Substitutions in a minibinder against a bacterial BLUF domain

A tyrosine on a beta strand marked this site on the target, a BLUF domain-containing protein from Sphingobacteriaceae. Around it lay small polar and aliphatic strand residues, bordered by loops, one of them rich in serine. The binder was a helical protein of 80 residues. Every structure and outcome here reflects a computed view of the interface, and none came from a bench measurement.

Target sequence: MYFLIYTSYAKSTNEQMLSVLLVQAREKNKACGITGMLLYVRGTFIQLIEGEQAQVKSLYKVIQRDERHLAPVVLMEGEIAERFFSNWSMGYKSISAEQLASEESYKCLNSPSEENKHEIIQLFRILLNEHANYLPVENSFR

Starting binder: SDEEFEAIKHFAKLLALLYAKGNKEKARKAFKKLVKAVKEEFPDDDEVIDEIIEVLREAAKETGDTSFLEELIEILRSSS

Computed backbone of the complex, before any changes:
Amino acid sequence: MYFLIYTSYAKSTNEQMLSVLLVQAREKNKACGITGMLLYVRGTFIQLIEGEQAQVKSLYKVIQRDERHLAPVVLMEGEIAERFFSNWSMGYKSISAEQLASEESYKCLNSPSEENKHEIIQLFRILLNEHANYLPVENSFR
Amino acid sequence: SDEEFEAIKHFAKLLALLYAKGNKEKARKAFKKLVKAVKEEFPDDDEVIDEIIEVLREAAKETGDTSFLEELIEILRSSS
Repeated sequence: MYFLIYTSYAKSTNEQMLSVLLVQAREKNKACGITGMLLYVRGTFIQLIEGEQAQVKSLYKVIQRDERHLAPVVLMEGEIAERFFSNWSMGYKSISAEQLASEESYKCLNSPSEENKHEIIQLFRILLNEHANYLPVENSFR
Repeated sequence: SDEEFEAIKHFAKLLALLYAKGNKEKARKAFKKLVKAVKEEFPDDDEVIDEIIEVLREAAKETGDTSFLEELIEILRSSS
């Protein structure tokens, strides 16, 4: 199993455009066995995608040509034993500038890099738990 | 829009920080793409260019590394 985290500028993005992007991503991801989570942070995308290595790399090439994901940069990638988001073709969260400034867990998003990759991965795990607790039909262990 | 401009500045600063932390080839390539898009959206807008230069200077101050400034500013000021 393979994962890739990248950041990009979210050109000409509004709620309508994000809705269209999410629908398209979820359909394509399900067909290709890709799962992950997309963050929208101060007009940038930070996304984790995971699946078979060939599928993940192929999807990233598509992202590199998509005008909605301007100037994407891979922050980290590698092999993993198990998926983080096995039940989510694409989770989504918008993080406000206020949350980014005030919440300690989000501060790694101000300067995402190889140096703080552990904090970034841990943030995605926290966000996974928030999704599980929000869904009324899923059990929560906390 | 003001929101779009703030997002551009945020991402430009992020790319400068990535450059300073050793991701130079990837950050330079991405910065060139960002600059191309900025000049298409805000043609002949010196204020936008100056604001981006300021966030590059902020990144240099935060990292203590000024070596990237000349190169990224040159990319920003170029016509292509």

The binder met the target through its first two helices. On helix 1, Ala7, Ile8, His10 and Phe11 faced the strands around the target's Tyr9, Gly43 and Thr44, while Leu14 and Leu18 reached the target's Pro112 and Leu75. On helix 2, Ala30, Lys33, Leu34 and Ala37 covered the target's Leu70, Ala71 and Tyr9. Each round made substitutions in the best design so far and was compared with it.

Round 1 made Ala7→Arg + Leu18→Ile + Lys21→Arg + Ala30→Leu. In that order, the old residues lay against the target's Gly43, rested on its Leu75, grazed its Ser111 and Ser113, and met its Ala71. The predicted effect was a far looser hold, and the binder could not be placed reliably. Large side chains may have crowded the spaces where the alanines sat, though no single substitution could be blamed.

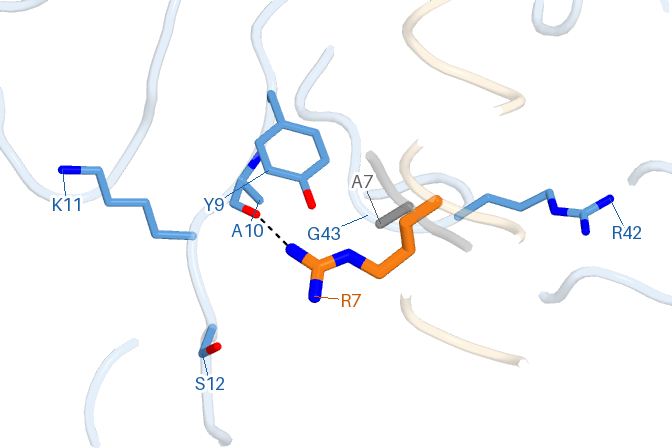
Ala7→Arg near the target's Tyr9, Arg42 and Gly43, with the old side chain gray, the new one orange and target residues blue. Here and below, any dashes link polar atoms that lie close in one sampled model; only those that persist from model to model count as bonds in the text.

Round 2 made Glu4→Trp + Phe11→Leu + Leu18→Ala. Glu4 had brushed the target's Tyr9 and Ser12, Phe11 had nestled among its Thr7, Ser8, Tyr9, Thr44 and Ala71, and Leu18 had covered its Leu75. The combination greatly impaired predicted binding and gave no dependable arrangement of the chains. Shrinking two hydrophobic side chains plausibly left the interface underfilled.

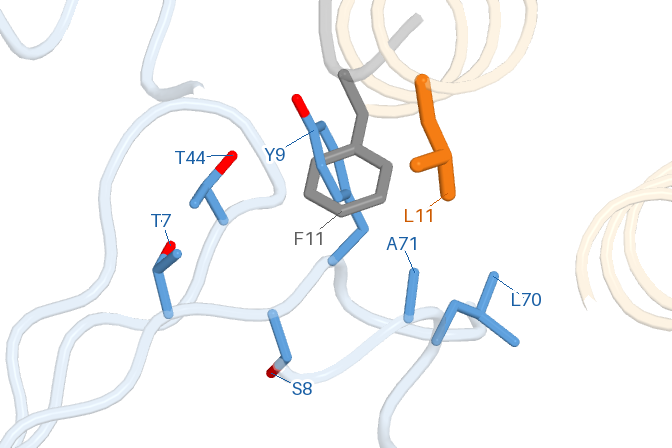
Phe11→Leu among the target's Thr7, Ser8, Tyr9, Thr44 and Ala71.

Round 3 made Glu4→Tyr + His10→Phe + Phe11→Asn + Leu17→Phe. Besides Glu4 and Phe11, this replaced a histidine hydrogen-bonded to the target's Arg42 and a leucine skimming its Ser111. This form was predicted to grip far less tightly, and its position was uncertain. Trading the well-enclosed ring at position 11 for a small amide was a likely cause, although it was not isolated.

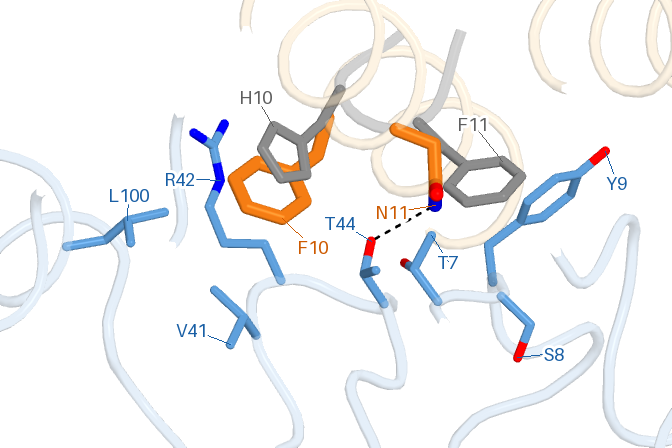
Phe11→Asn and His10→Phe beside the target's Tyr9, Arg42 and Thr44.

Round 4 made Leu17→Tyr + Lys21→Val + Lys26→Val. All had been light contacts, Leu17 and Lys21 with the target's loop around Ser111, and Lys26 with its Val73 and Val74. The variant was predicted to be the weaker binder, and no trustworthy complex emerged. Valine lacks lysine's reach and charge and favors helices less, any of which might have mattered. The starting design remained the best so far.

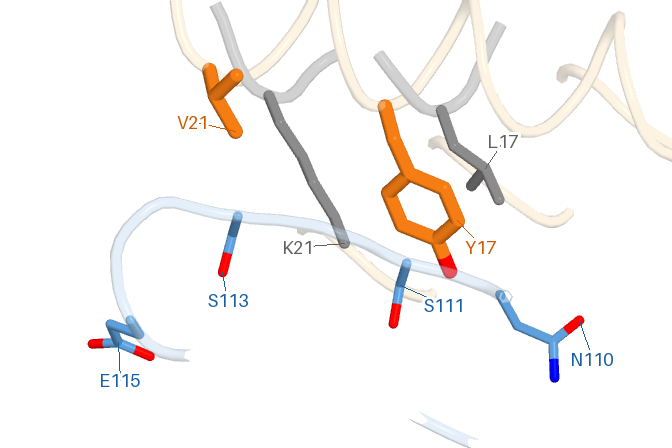
Leu17→Tyr and Lys21→Val near the target's Ser111, Ser113 and Glu115.

Round 5 made Phe11→Tyr alone, at the ring enclosed by the target's Thr7, Ser8, Tyr9, Thr44 and Ala71. The modelled hold became tighter. Tyr11 kept all those neighbors and added hydrogen bonds to the target backbone at Thr7 and Ala71. A hydroxyl pays off in an enclosed site when it finds polar partners, and here it apparently did so without disturbing the ring's fit. Tyr11 was carried forward.

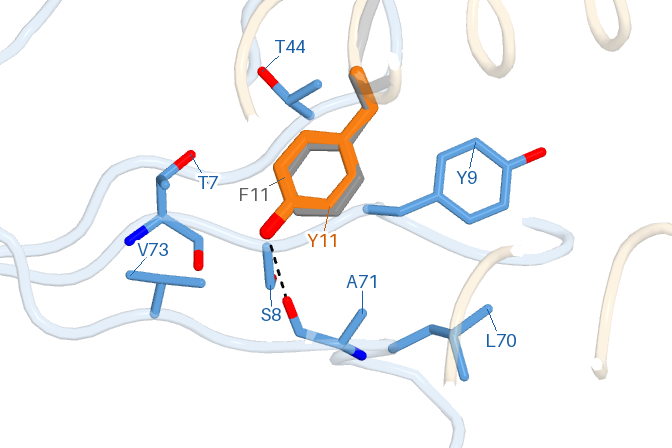
Phe11→Tyr with the target's Thr7, Tyr9, Thr44 and Ala71.

Round 6 made His10→Tyr + Lys13→Arg + Lys29→Arg. His10 had leaned on the target's Arg42, and neither lysine had a lasting contact. Together the substitutions improved predicted binding. Tyr10 spanned the target's Arg42 and Thr44, Arg13 hydrogen-bonded to the backbone of its Asn110, and Arg29 stayed free. The binder's Ala7 also gained contact with the target's Tyr9. The larger ring and the far-reaching guanidinium probably widened the interface, though their shares could not be separated. All three were kept.

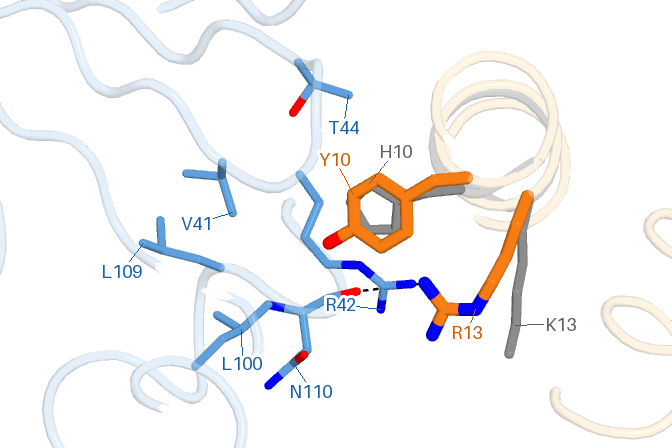
His10→Tyr and Lys13→Arg near the target's Arg42, Thr44 and Asn110.

Round 7 made Glu4→Arg + Leu17→Tyr + Leu18→Gln + Lys21→Met. Glu4 and Leu17 were still marginal contacts. Leu18 now lay across the target's Val73, Leu75 and Ser113, while Lys21 hydrogen-bonded to its Ser111 and formed a salt bridge with its Glu115. This form was expected to grip far less tightly.

Arg4 stayed peripheral, Tyr17 settled against the target's Ser111, and Gln18 kept its Leu75 and bonded to the backbone of its Pro112. The binder's Asn23 and Glu41 gained hydrogen bonds too. But Met21 merely rested on the target's Ser113, and the binder's Arg13 and Ala7 lost the contacts gained in round 6. The new bonds apparently could not make up for the lost charge pairing and hydrophobic cover.

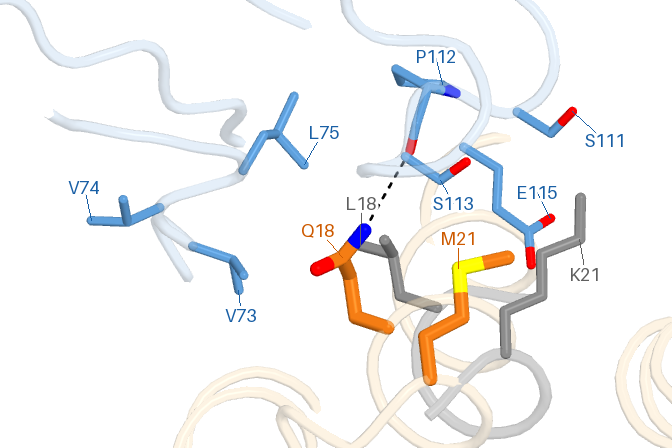
Leu18→Gln and Lys21→Met beside the target's Leu75, Ser111, Pro112 and Glu115.

Round 8 made Ile8→Met + Tyr10→Asp + Leu18→Ala. Ile8 had touched the target's Tyr9, Tyr10 its Arg42 and Thr44, and Leu18 the patch around its Leu75. The variant was predicted to be much the weaker binder, with no reliable placement. Aspartate might have been expected to suit the nearby arginine, but both it and alanine gave up considerable surface, which may have counted for more.

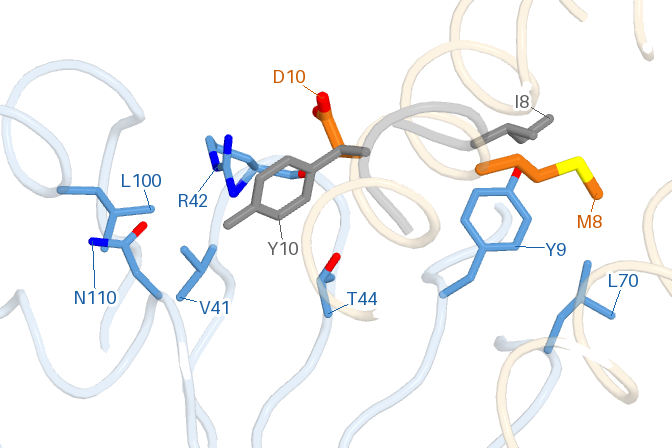
Tyr10→Asp and Ile8→Met near the target's Tyr9, Arg42 and Thr44.

Round 9 made Tyr10→Gln alone, replacing the ring that spanned the target's Arg42 and Thr44. The computed hold was far looser. Gln10 still met Arg42 but no longer reached Thr44. This suggested that the position needed a broad aromatic surface, which a flexible polar chain could not supply.

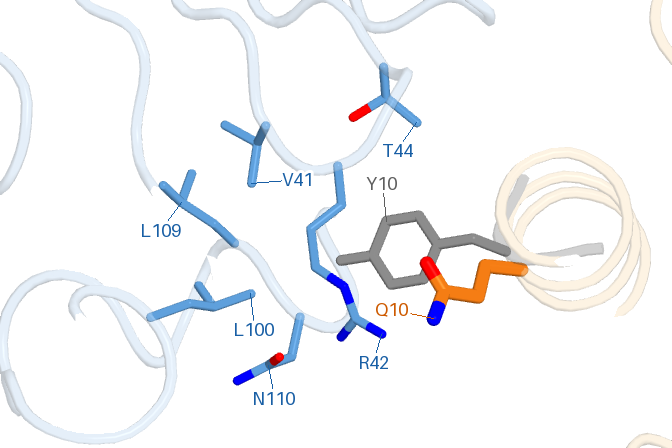
Tyr10→Gln beside the target's Val41, Arg42, Thr44 and Leu100.

Round 10 made Glu3→Pro, at a residue with no persistent target contact. Predicted binding hardly moved. Pro3 also stayed clear of the target, and proline is often tolerated in a helix's first turn, where no backbone hydrogen bond needs its amide. It was not adopted in this round.

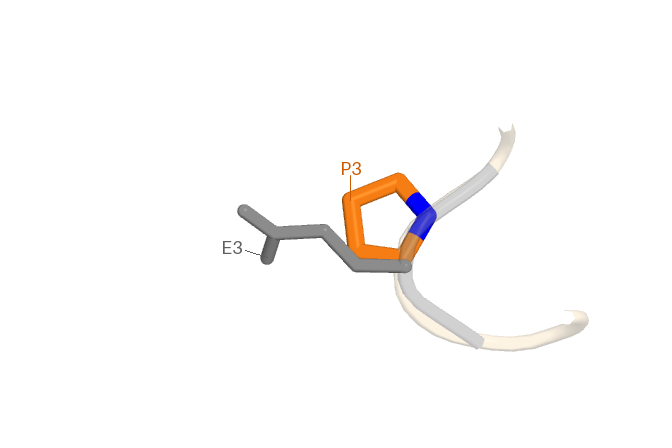
Glu3→Pro, with no target residue close enough to be drawn.

Round 11 made Glu4→Gln, where the glutamate had only brushed the target's Tyr9 and Ser12. This form was predicted to grip less tightly. Gln4 made the same faint contacts, so these did not explain the result. The negative charge may have helped, perhaps by stabilizing the start of the helix.

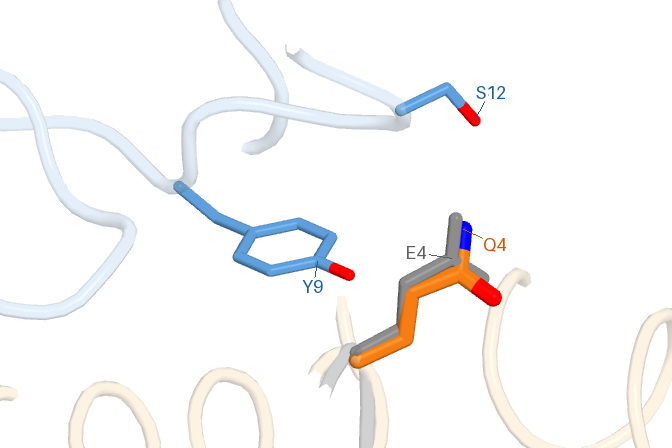
Glu4→Gln near the target's Tyr9 and Ser12.

Round 12 made Ala7→Val, where the methyl group sat against the target's Tyr9 and Gly43. The variant came out as the weaker binder in the prediction. Val7 kept both contacts, and the binder's Lys26 even gained a salt bridge to the target's Glu77, so no lost contact accounted for it. A branched side chain may have fitted poorly so near the glycine backbone, consistent with round 1, which put arginine here.

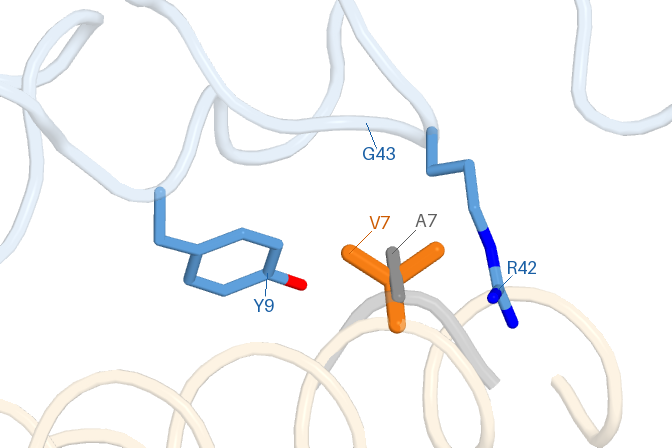
Ala7→Val against the target's Tyr9, Arg42 and Gly43.

Round 13 made Leu17→Gln, at the leucine skimming the target's Ser111. The modelled hold loosened, even though Gln17 formed a hydrogen bond to that serine. At an exposed edge such a bond competes with water, and it may have been worth less than leucine's fit and helix preference.

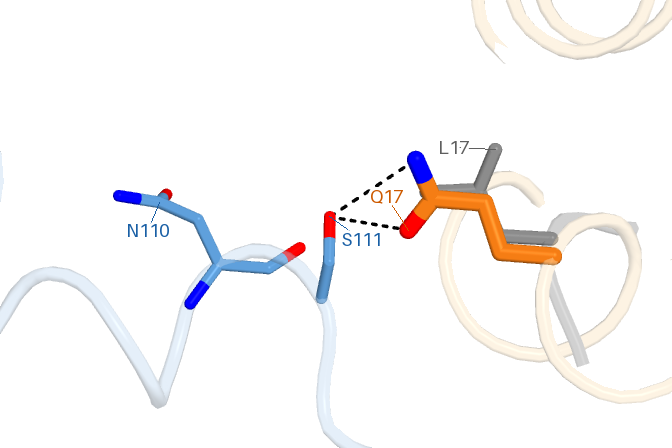
Leu17→Gln beside the target's Asn110 and Ser111.

Round 14 made Tyr11→Arg, replacing the ring that lay by the target's Tyr9 and Thr44 and bonded to the backbone of its Thr7 and Ala71. Predicted binding was severely impaired, and the binder had no well-defined position. Arginine can donate hydrogen bonds, but it probably could not fill the pocket as a ring did, and burying its charge would be costly.

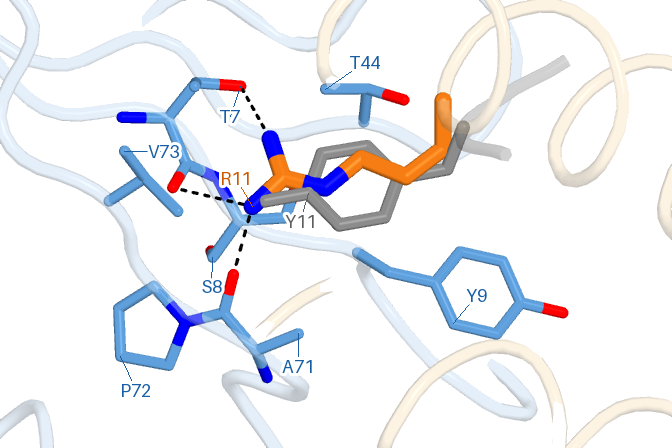
Tyr11→Arg among the target's Thr7, Tyr9, Thr44 and Ala71.

Round 15 made Ile8→Met + Tyr10→Asp + Tyr11→Trp + Ala30→Phe. The old residues had touched, respectively, the target's Tyr9, its Arg42 and Thr44, its pocket between Thr7 and Ala71, and Ala71 itself. This form was expected to grip far less tightly, and the complex was uncertain. Trp11 and Phe30 may have been too bulky, but the other two substitutions had also featured in round 8, so tryptophan's own effect stayed unknown.

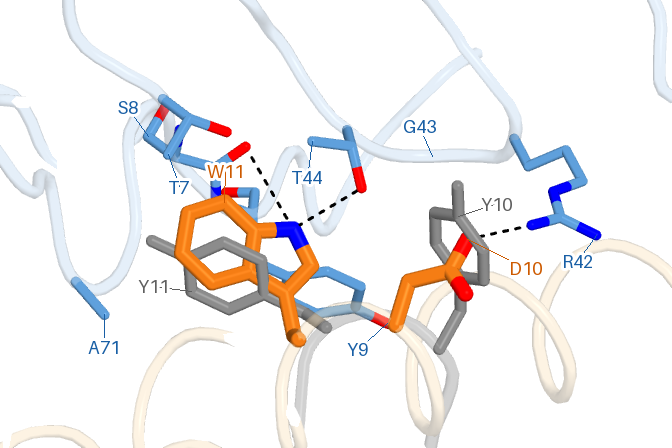
Tyr11→Trp and Tyr10→Asp near the target's Thr7, Tyr9, Arg42 and Thr44.

Round 16 made Glu3→Pro + Glu6→Asp + Lys33→Gln + Leu72→Ala. Of these binder residues, only Lys33 had steadily touched the target, at Ala71. The variant was predicted to be the stronger binder. Gln33 kept that contact, and the other three stayed off the interface. The gains appeared elsewhere: the binder's Lys21 added hydrogen bonds to the target's Ser111 backbone and Ser113, and its Lys26 settled against the target's Val73. A small shift in how the helices sat could explain this, but the responsible substitution was unclear, and Pro3 alone had been neutral. All four were carried forward.

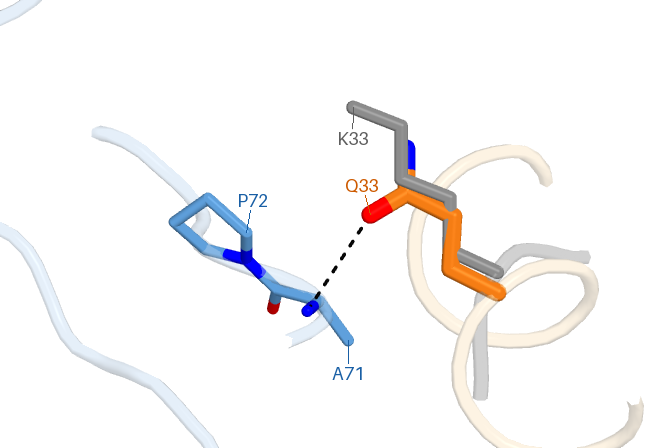
Lys33→Gln beside the target's Ala71 and Pro72.

Round 17 made Asp2→Ser + Ala30→Val + Val48→Ile. Ala30 had rested on the target's Ala71, while the other two had no regular contact. The predicted hold was far looser. Ser2 and Ile48 stayed away from the target. Val30 added contact with the target's Val73, and the binder's Leu14 reached its Thr7 and Leu75. However, Tyr11 lost its packing against the target's Tyr9 and Thr44, and Leu18 slipped off its Leu75. The extra bulk at position 30 may have levered helix 1 out of place, though it was not tested alone.

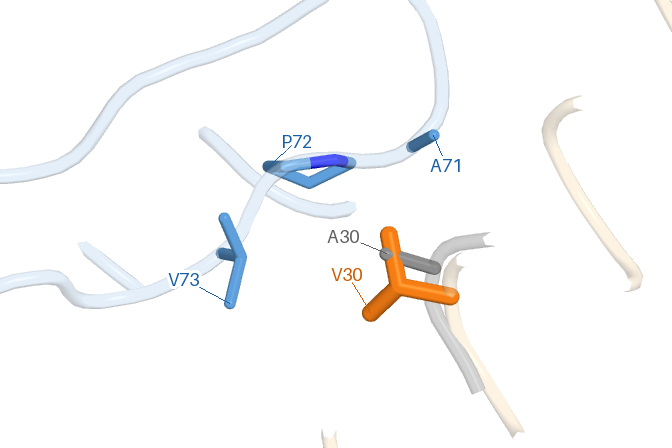
Ala30→Val near the target's Ala71, Pro72 and Val73.

The best design overall came from round 16. It carried Glu3→Pro + Glu6→Asp + His10→Tyr + Phe11→Tyr + Lys13→Arg + Lys29→Arg + Lys33→Gln + Leu72→Ala, and was predicted to bind far better than the starting design, with a confidently modelled interface.

Final binder: SDPEFDAIKYYARLLALLYAKGNKEKARRAFKQLVKAVKEEFPDDDEVIDEIIEVLREAAKETGDTSFLEEAIEILRSSS

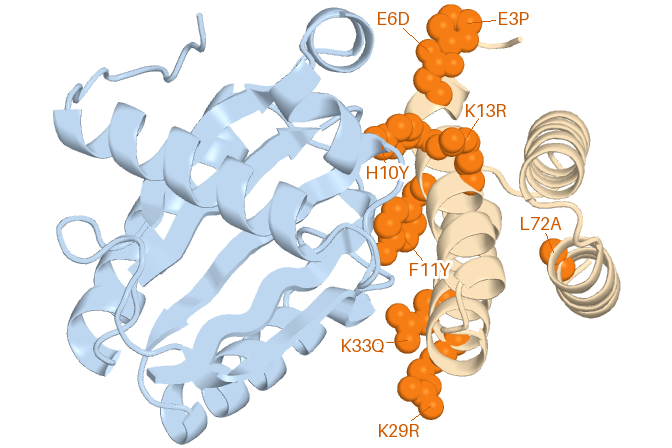
The whole final complex, with the target pale blue, the binder pale orange and side chains that differ from the start as orange spheres.

The predictions favored a binder centered on two adjacent tyrosines. Tyr11 filled the pocket beside the target's Tyr9 and bonded to the backbone of its Thr7 and Ala71. Tyr10 ended up covering the target's Val41, Arg42, Thr44 and Leu100 and bonding to the backbone of its Leu109. Around them, the favored design had hydrophobic side chains: Ile8 and Leu34 on the target's Tyr9, and Leu14, Leu17 and Leu18 on its Pro112, Ser111 and Leu75. At the rim, long basic side chains supplied hydrogen bonds, Arg13 and Lys21 to the target's stretch from Asn110 to Ser113, and Lys26 to its Val74 backbone.

The predictions also favored keeping the binder's Glu4 and its small alanines at positions 7 and 30. They argued against losing either ring, burying charge at position 11, or trading a leucine for a polar side chain just to gain a hydrogen bond. The evidence was firmest at binder positions 4, 7, 10, 11 and 17, where single substitutions were tried, and more tentative elsewhere.